Client: My target is a cyclic nucleotide-binding domain-containing protein from the Terrabacteria group: MTLTHDRRVELIGGCPLFHGLDAAGLAAVAAAAIEVEFPAERVIARQGEIGTGFFVVVDGTVRVIRDGIVVAHLGPGEFFGELSLLDGGPRVAQVVADGPSRCLALASWDFERVLREEPGVALSVLRVVAGRLREVTSDHRT

The starting minibinder is: MDPELREFLDAFFARHPKTEETMYLVKGRLKKEAASSPRARRLYEKFDFLMEVNTPAFHAFLAE

Structure prediction before any mutation:
């Protein structure tokens, strides 16, 4: 069942990286996203491989495995792969579908295209990232 | 592997990381486009068969 535009916007807008976007920015990111389905036990992301997608769980549950240990389970509205949008680097954890799952996915090349076409999105994302960095450096100062 | 699908995948992975994760993103894009493109629909069906039924060929393609 295909997600409506409004549902896609709701899911994207629930992600902290995109909290600062206005309606036009959210619509642009939501329009670029795609639905991806996984059967039970399918490996979605492999630790050590280059990550190419950001995923928000729509249905089902996925588990996050780091160095062979399950460290989290993610359900509807939760997300993974945020760093791959930002740096294109290798995955720090494996992600596996617990049962049949559906995600709303944003490919790194589509995100890059949105940033080029919508500079306001880029500025908003930069402010979020800067805020996170400020929090980390403030903690280390003390 | 179906020749039309192979040609499409070769062209795509000339520009993008050839990983299982990326294969899922391509499949999702084809599914989205299938409602308005007969070519995307054919490729999606062939892609789904490759990944879900002919998994040895799927993994062999990734290993190339």
């Amino acid at each position: 069942m295909t997600l409506t535009h409004d549902r896609r916007v709701e899911l994207i807008g629930g992600c902290p990286l995109f909290h600062g976007l206005d309606a036009a920015g959210l619509a642009a990111v939501a329009a670029a996203a795609i639905e991806v389905e996984f059967p039970a036990e399918r490996v979605i992301a492999r630790q050590g491989e280059i990550g190419t997608g950001f995923f928000v769980v729509v249905d089902g549950t996925v588990r996050v495995i780091r160095d062979g240990i399950v460290v989290a389970h993610l359900g509807p509205g939760e997300f993974f792969g945020e760093l791959s949008l930002l740096d294109g680097g290798p995955r720090v954890a494996q992600v596996v579908a617990d049962g049949p799952s559906r995600c709303l996915a944003l490919a790194s090349w589509d995100f890059e295209r949105v940033l080029r076409e919508e500079p306001g999105v880029a500025l908003s994302v930069l402010r979020v990232v800067a805020g996170r960095l400020r929090e980390v450096t403030s903690d280390h100062r003390t | 592997m179906d020749p039309e699908l192979r040609e499409f995948l070769d062209a795509f992975f000339a520009r993008h990381p050839k990983t299982e994760e990326t294969m899922y993103l391509v499949k999702g894009r084809l599914k989205k486009e299938a409602a308005s493109s007969p070519r995307a629909r054919r490729l999606y069906e062939k892609f789904d068969f490759l990944m879900e039924v002919n998994t040895p060929a799927f993994h062999a393609f990734l290993a190339e």

Where do they meet?

Consultant: The binder's second helix lies across target strands and loops, meeting hydrophobic target residues such as F38, F55 and W109 and the target arginines R42, R46 and R91. Every structure and effect on binding here comes from computation, not experiment.

Client: My first step is T19->I + R29->V in the binder. How does it fare?

Consultant: T19 grazes target E49, I50 and T52, and R29 grazes target I34. The pair ranks far worse, so the start remains the working design. No reliable pose emerges, and neither change can be blamed alone.

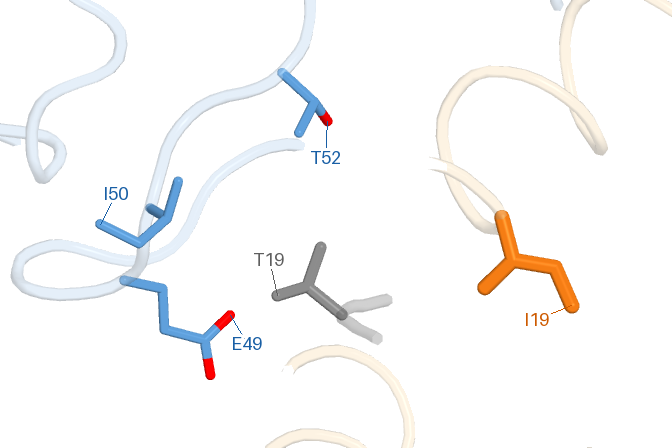
T19->I laid onto the earlier pose near target E49, I50 and T52, with the old side chain gray, the new one orange and target residues blue. The close-ups each come from a single predicted structure, whose polar contacts are dashed; a bond that most other predictions lack is treated as absent in the text.

Client: What about F12->V + E52->D?

Consultant: F12 rests against target W109, while binder E52 has no lasting contact. This ranks about level and is not kept. V12 loses W109 and D52 only brushes target R42, suggesting that the F12 contact is dispensable here.

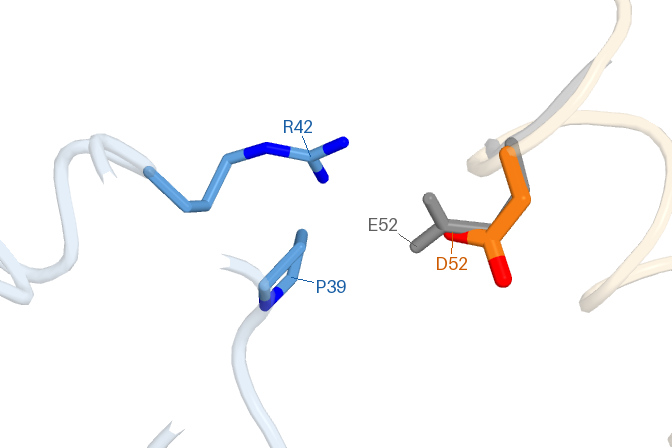
E52->D with target P39 and R42.

Client: And E20->Y + E21->Q?

Consultant: E20 forms a salt bridge with target R46. E21 forms one with target R91, touches G51 and F55, and hydrogen-bonds to the backbone of T52 and G53. The variant scores below the working design. Y20 hydrogen-bonds to target R46 and Q21 to the target backbone, but both salt bridges are gone. Neutral residues probably suit these arginines less well.

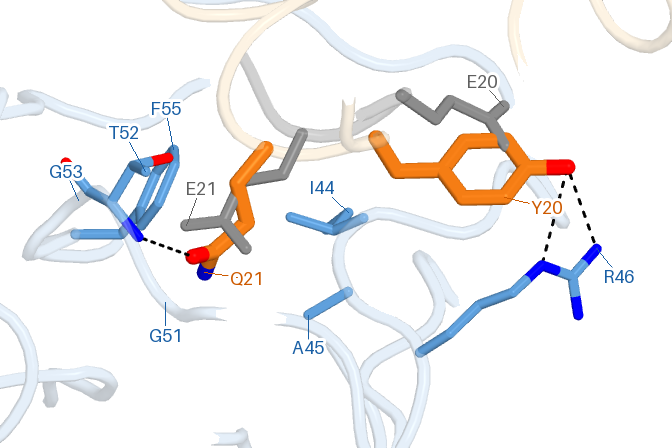
E20->Y + E21->Q with target I44, R46, T52 and F55.

Client: What does G28->N do?

Consultant: G28 lightly touches target I34 and E35. Asparagine ranks worse, with no dependable placement of the binder. The helix may lie too close to that strand to fit a side chain.

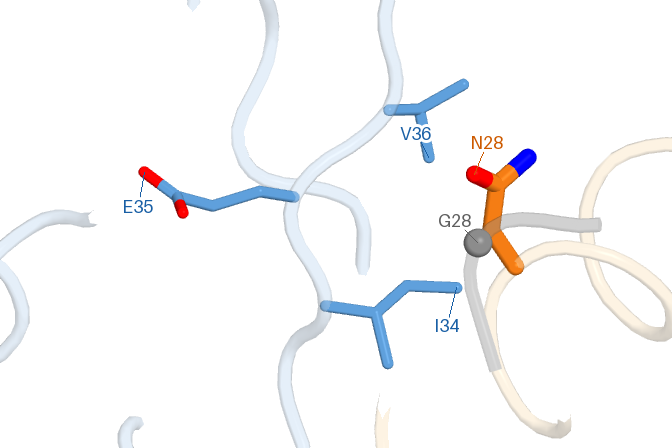
G28->N with target I34, E35 and V36.

Client: How about T19->N + Y24->W?

Consultant: T19 skims the target loop around I50. Y24 lies against target V36, F38 and R42, hydrogen-bonding to R42. This ranks far better and becomes the working design. N19 hydrogen-bonds to the backbone of target I50. W24 keeps the tyrosine's packing partners, adds target P39 and I44, and hydrogen-bonds to the backbone of V43. The larger ring plausibly fills this patch better, though either change could drive the gain.

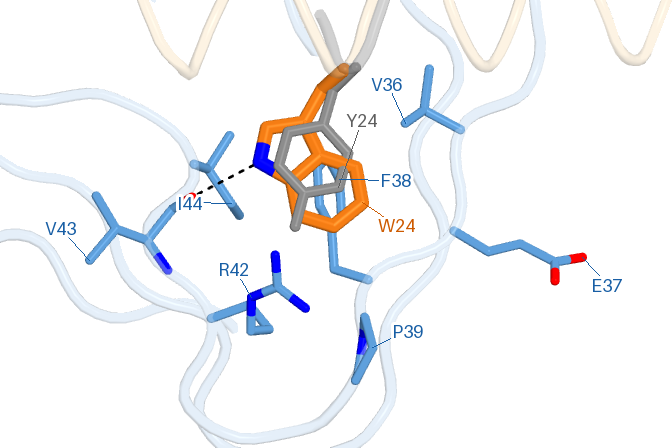
Y24->W with target V36, F38, P39, R42, V43 and I44.

Client: What happens with G28->R + K32->L?

Consultant: G28 skims target I34 through V36. K32 hydrogen-bonds to the backbone of target A31 and A33, near the like-charged R8. The pair scores far below the working design and has no trustworthy pose. Crowding at 28, lost hydrogen bonds at 32, or both could be responsible.

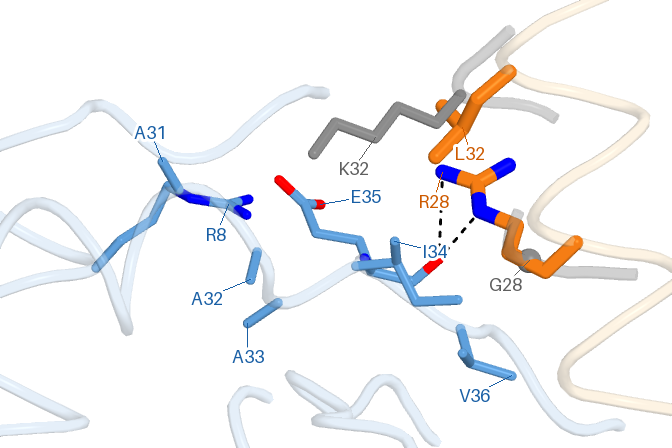
G28->R + K32->L with target R8, A31, A33 and I34.

Client: And R29->E?

Consultant: R29 only brushes target I34 and W109. Glutamate ranks far worse, leaving the pose uncertain. Such light contacts don't explain that, though repulsion from nearby target D110 might.

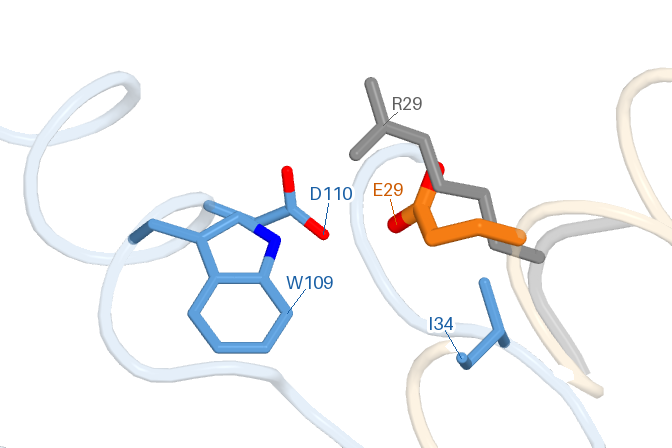
R29->E laid onto the earlier pose, with target I34, W109 and D110.

Client: How does N19->V compare?

Consultant: N19 hydrogen-bonds to the backbone of target I50. Valine ranks worse. It rests against target E49, but its side chain cannot hydrogen-bond, which is the likely cost.

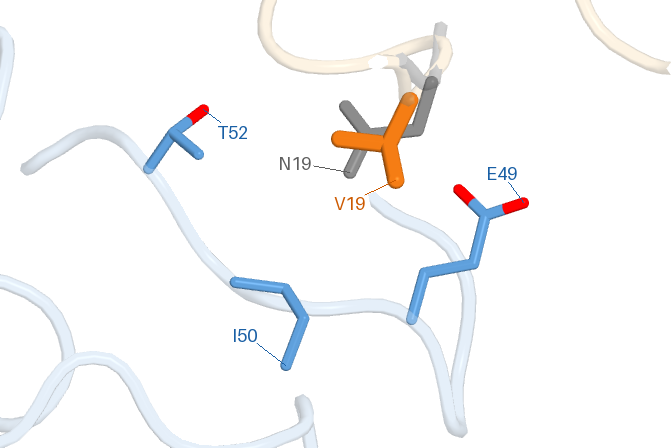
N19->V with target E49, I50 and T52.

Client: And N19->K?

Consultant: This replaces the same link to target I50, and it scores far below the working design. No reliable pose is predicted. Lysine can donate hydrogen bonds but may be too long to reproduce this one.

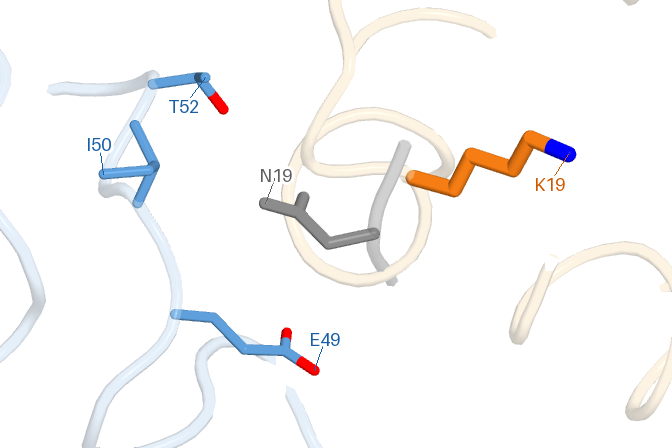
N19->K laid onto the earlier pose, with target E49, I50 and T52.

Client: What about E20->R?

Consultant: E20 touches target V43 and pairs with R46. The reversal ranks far worse. R20 still touches V43 but puts a positive charge beside target R46, so repulsion probably replaces attraction.

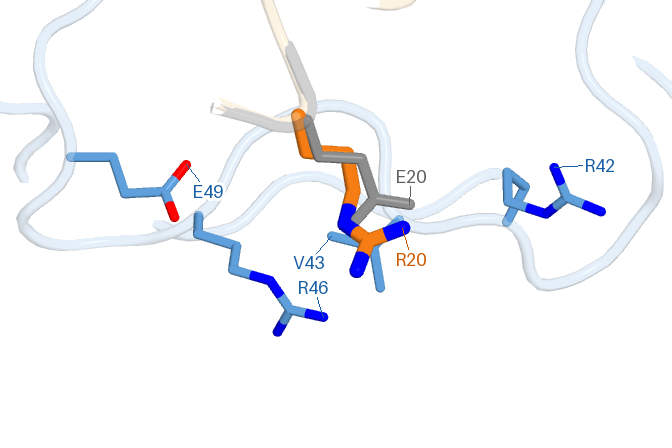
E20->R with target R42, V43, R46 and E49.

Client: Where does L25->I land?

Consultant: L25 nestles among target I34, T52, F55, A107 and W109. The ranking hardly moves, and leucine stays. I25 retains only F55 and A107, while binder R29 gains a salt bridge to target D110, perhaps offsetting the lost packing.

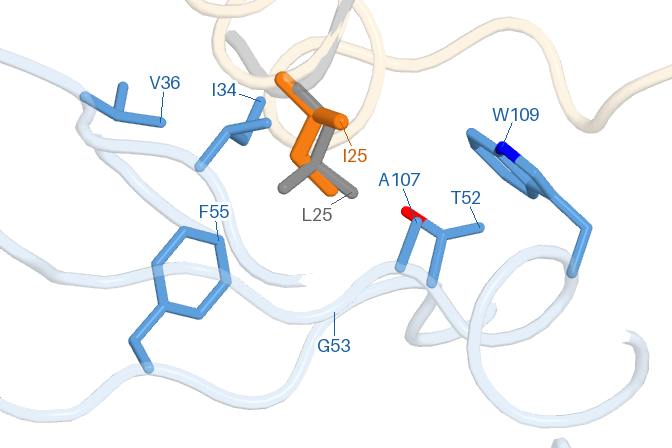
L25->I with target I34, T52, F55, A107 and W109.

Client: And T55->R?

Consultant: Binder T55, in the fourth helix, has no persistent target contact. Arginine scores above the working design and is carried forward. R55 lies against target R42 despite their like charges, and binder M51 loses a backbone hydrogen bond to R42. Arginines can stack, so the added packing may outweigh the repulsion.

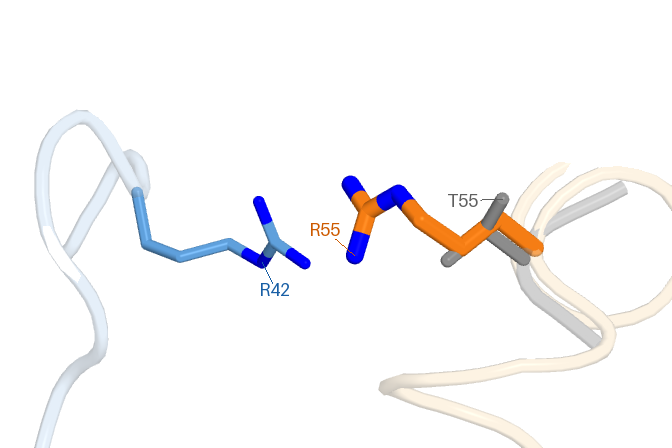
T55->R with target R42.

Client: What does R29->L do?

Consultant: R29 grazes target I34 and W109. Leucine ranks about the same and is not adopted. It just brushes I34, so positive charge seems unnecessary here, even though negative charge was costly.

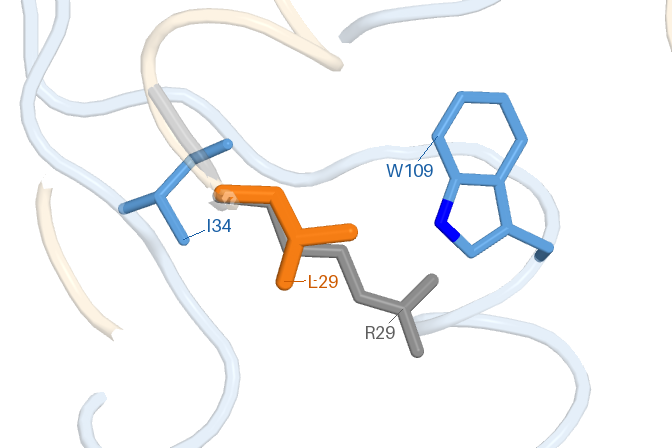
R29->L with target I34 and W109.

Client: How about F12->M + G28->V?

Consultant: F12 leans on target W109, and G28 skims target I34 through V36. This step ranks far worse. M12 loses its contact, V28 presses on target I34 and V36, and binder W24 loses target V36 and P39. Valine may wedge the helix away, consistent with the other changes at 28, although its effect isn't isolated.

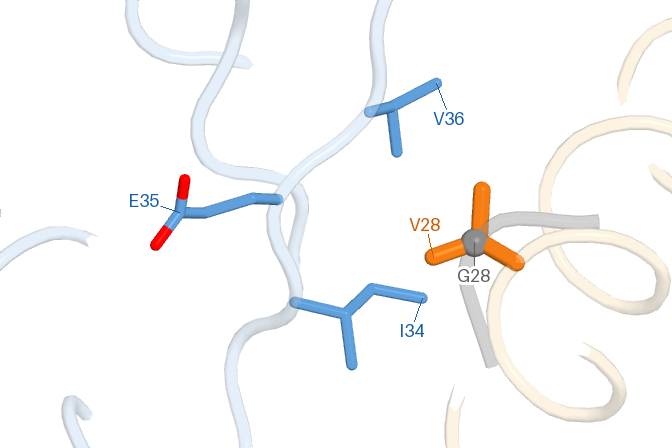
G28->V with target I34, E35 and V36.

Client: And H16->I + R55->W?

Consultant: H16, in a loop, touches target W109, and R55 touches target R42. Together the changes score below the working design. Both new residues keep those partners, and binder M51 regains its hydrogen bond, so the contacts don't explain the drop.

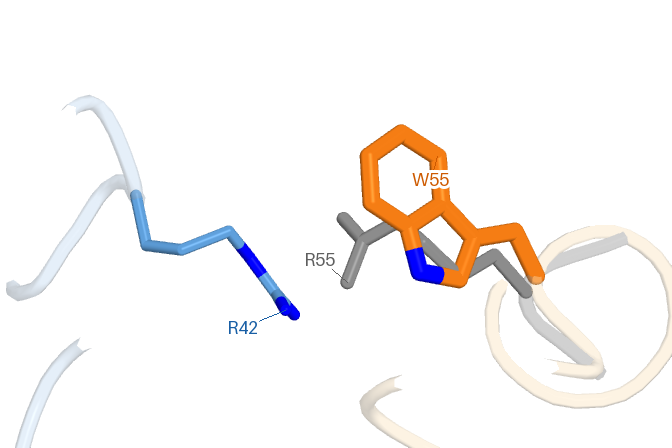
R55->W with target R42.

Client: What about F47->L?

Consultant: F47, in the third helix, makes no sustained contact with the target. Leucine ranks better and joins the working design. It makes none either, so any benefit is presumably indirect, perhaps through the packing of the binder's own helices.

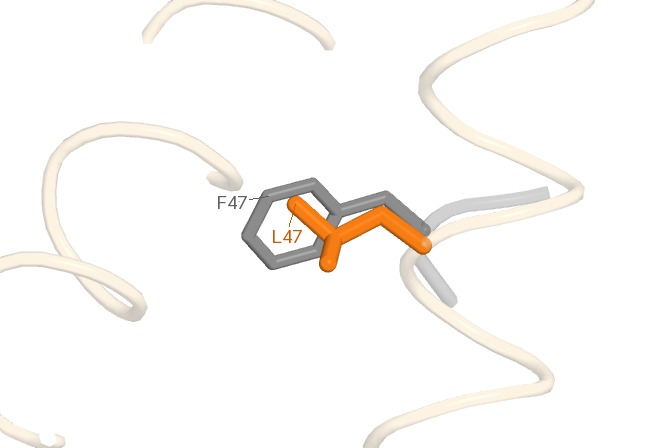
F47->L, with no target residue close enough to draw.

Client: And N19->M?

Consultant: N19 still holds the backbone of target I50. Methionine ranks far worse. It touches target E49 and I50 without that hydrogen bond, while binder P17 loses target I50 and binder E21 loses target A45. The longer, nonpolar side chain may unsettle the loop's fit.

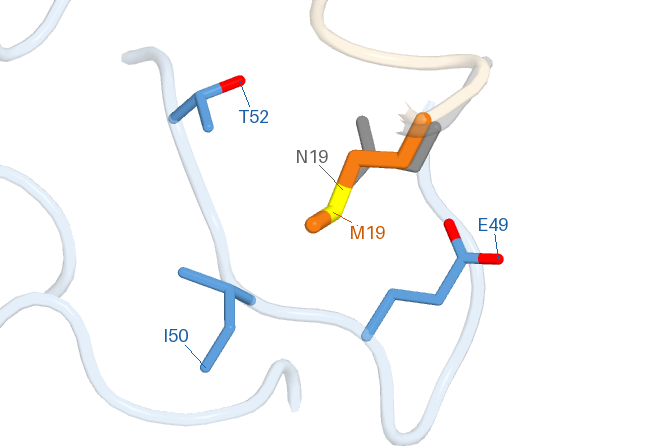
N19->M with target E49, I50 and T52.

Client: Which design is best overall?

Consultant: The one carrying T19->N + Y24->W + F47->L + T55->R, which ranks far better than the start and has a confidently predicted interface: MDPELREFLDAFFARHPKNEETMWLVKGRLKKEAASSPRARRLYEKLDFLMEVNRPAFHAFLAE

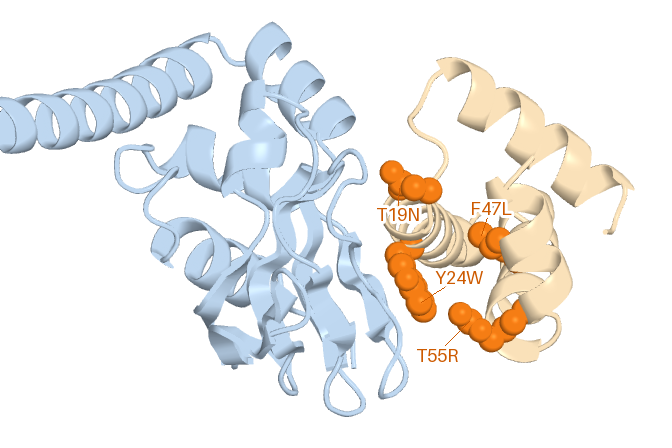
The whole final complex, with the target pale blue, the binder pale orange and side chains that differ from the start as orange spheres.

Client: So what does this target want from a binder?

Consultant: The predictions favor a second helix that combines acidic and hydrophobic side chains. Binder E20 and E21 pair with target R46 and R91, W24 covers the patch around target F38, and L25 meets target F55 and A107, where isoleucine does about as well. Binder T22 hydrogen-bonds to target T52, though no step varies it.

In the binder's preceding loop, they favor a short polar asparagine at 19 that reaches the target backbone. N19 and W24 arrive together, but only N19 is also supported by single changes. They also favor glycine at binder position 28, arginine at 55 against target R42, and leucine at 47, away from the interface.

For predicted binding, avoid nonpolar or long side chains at binder position 19, positive charge at 20, added bulk at 28 and negative charge at 29.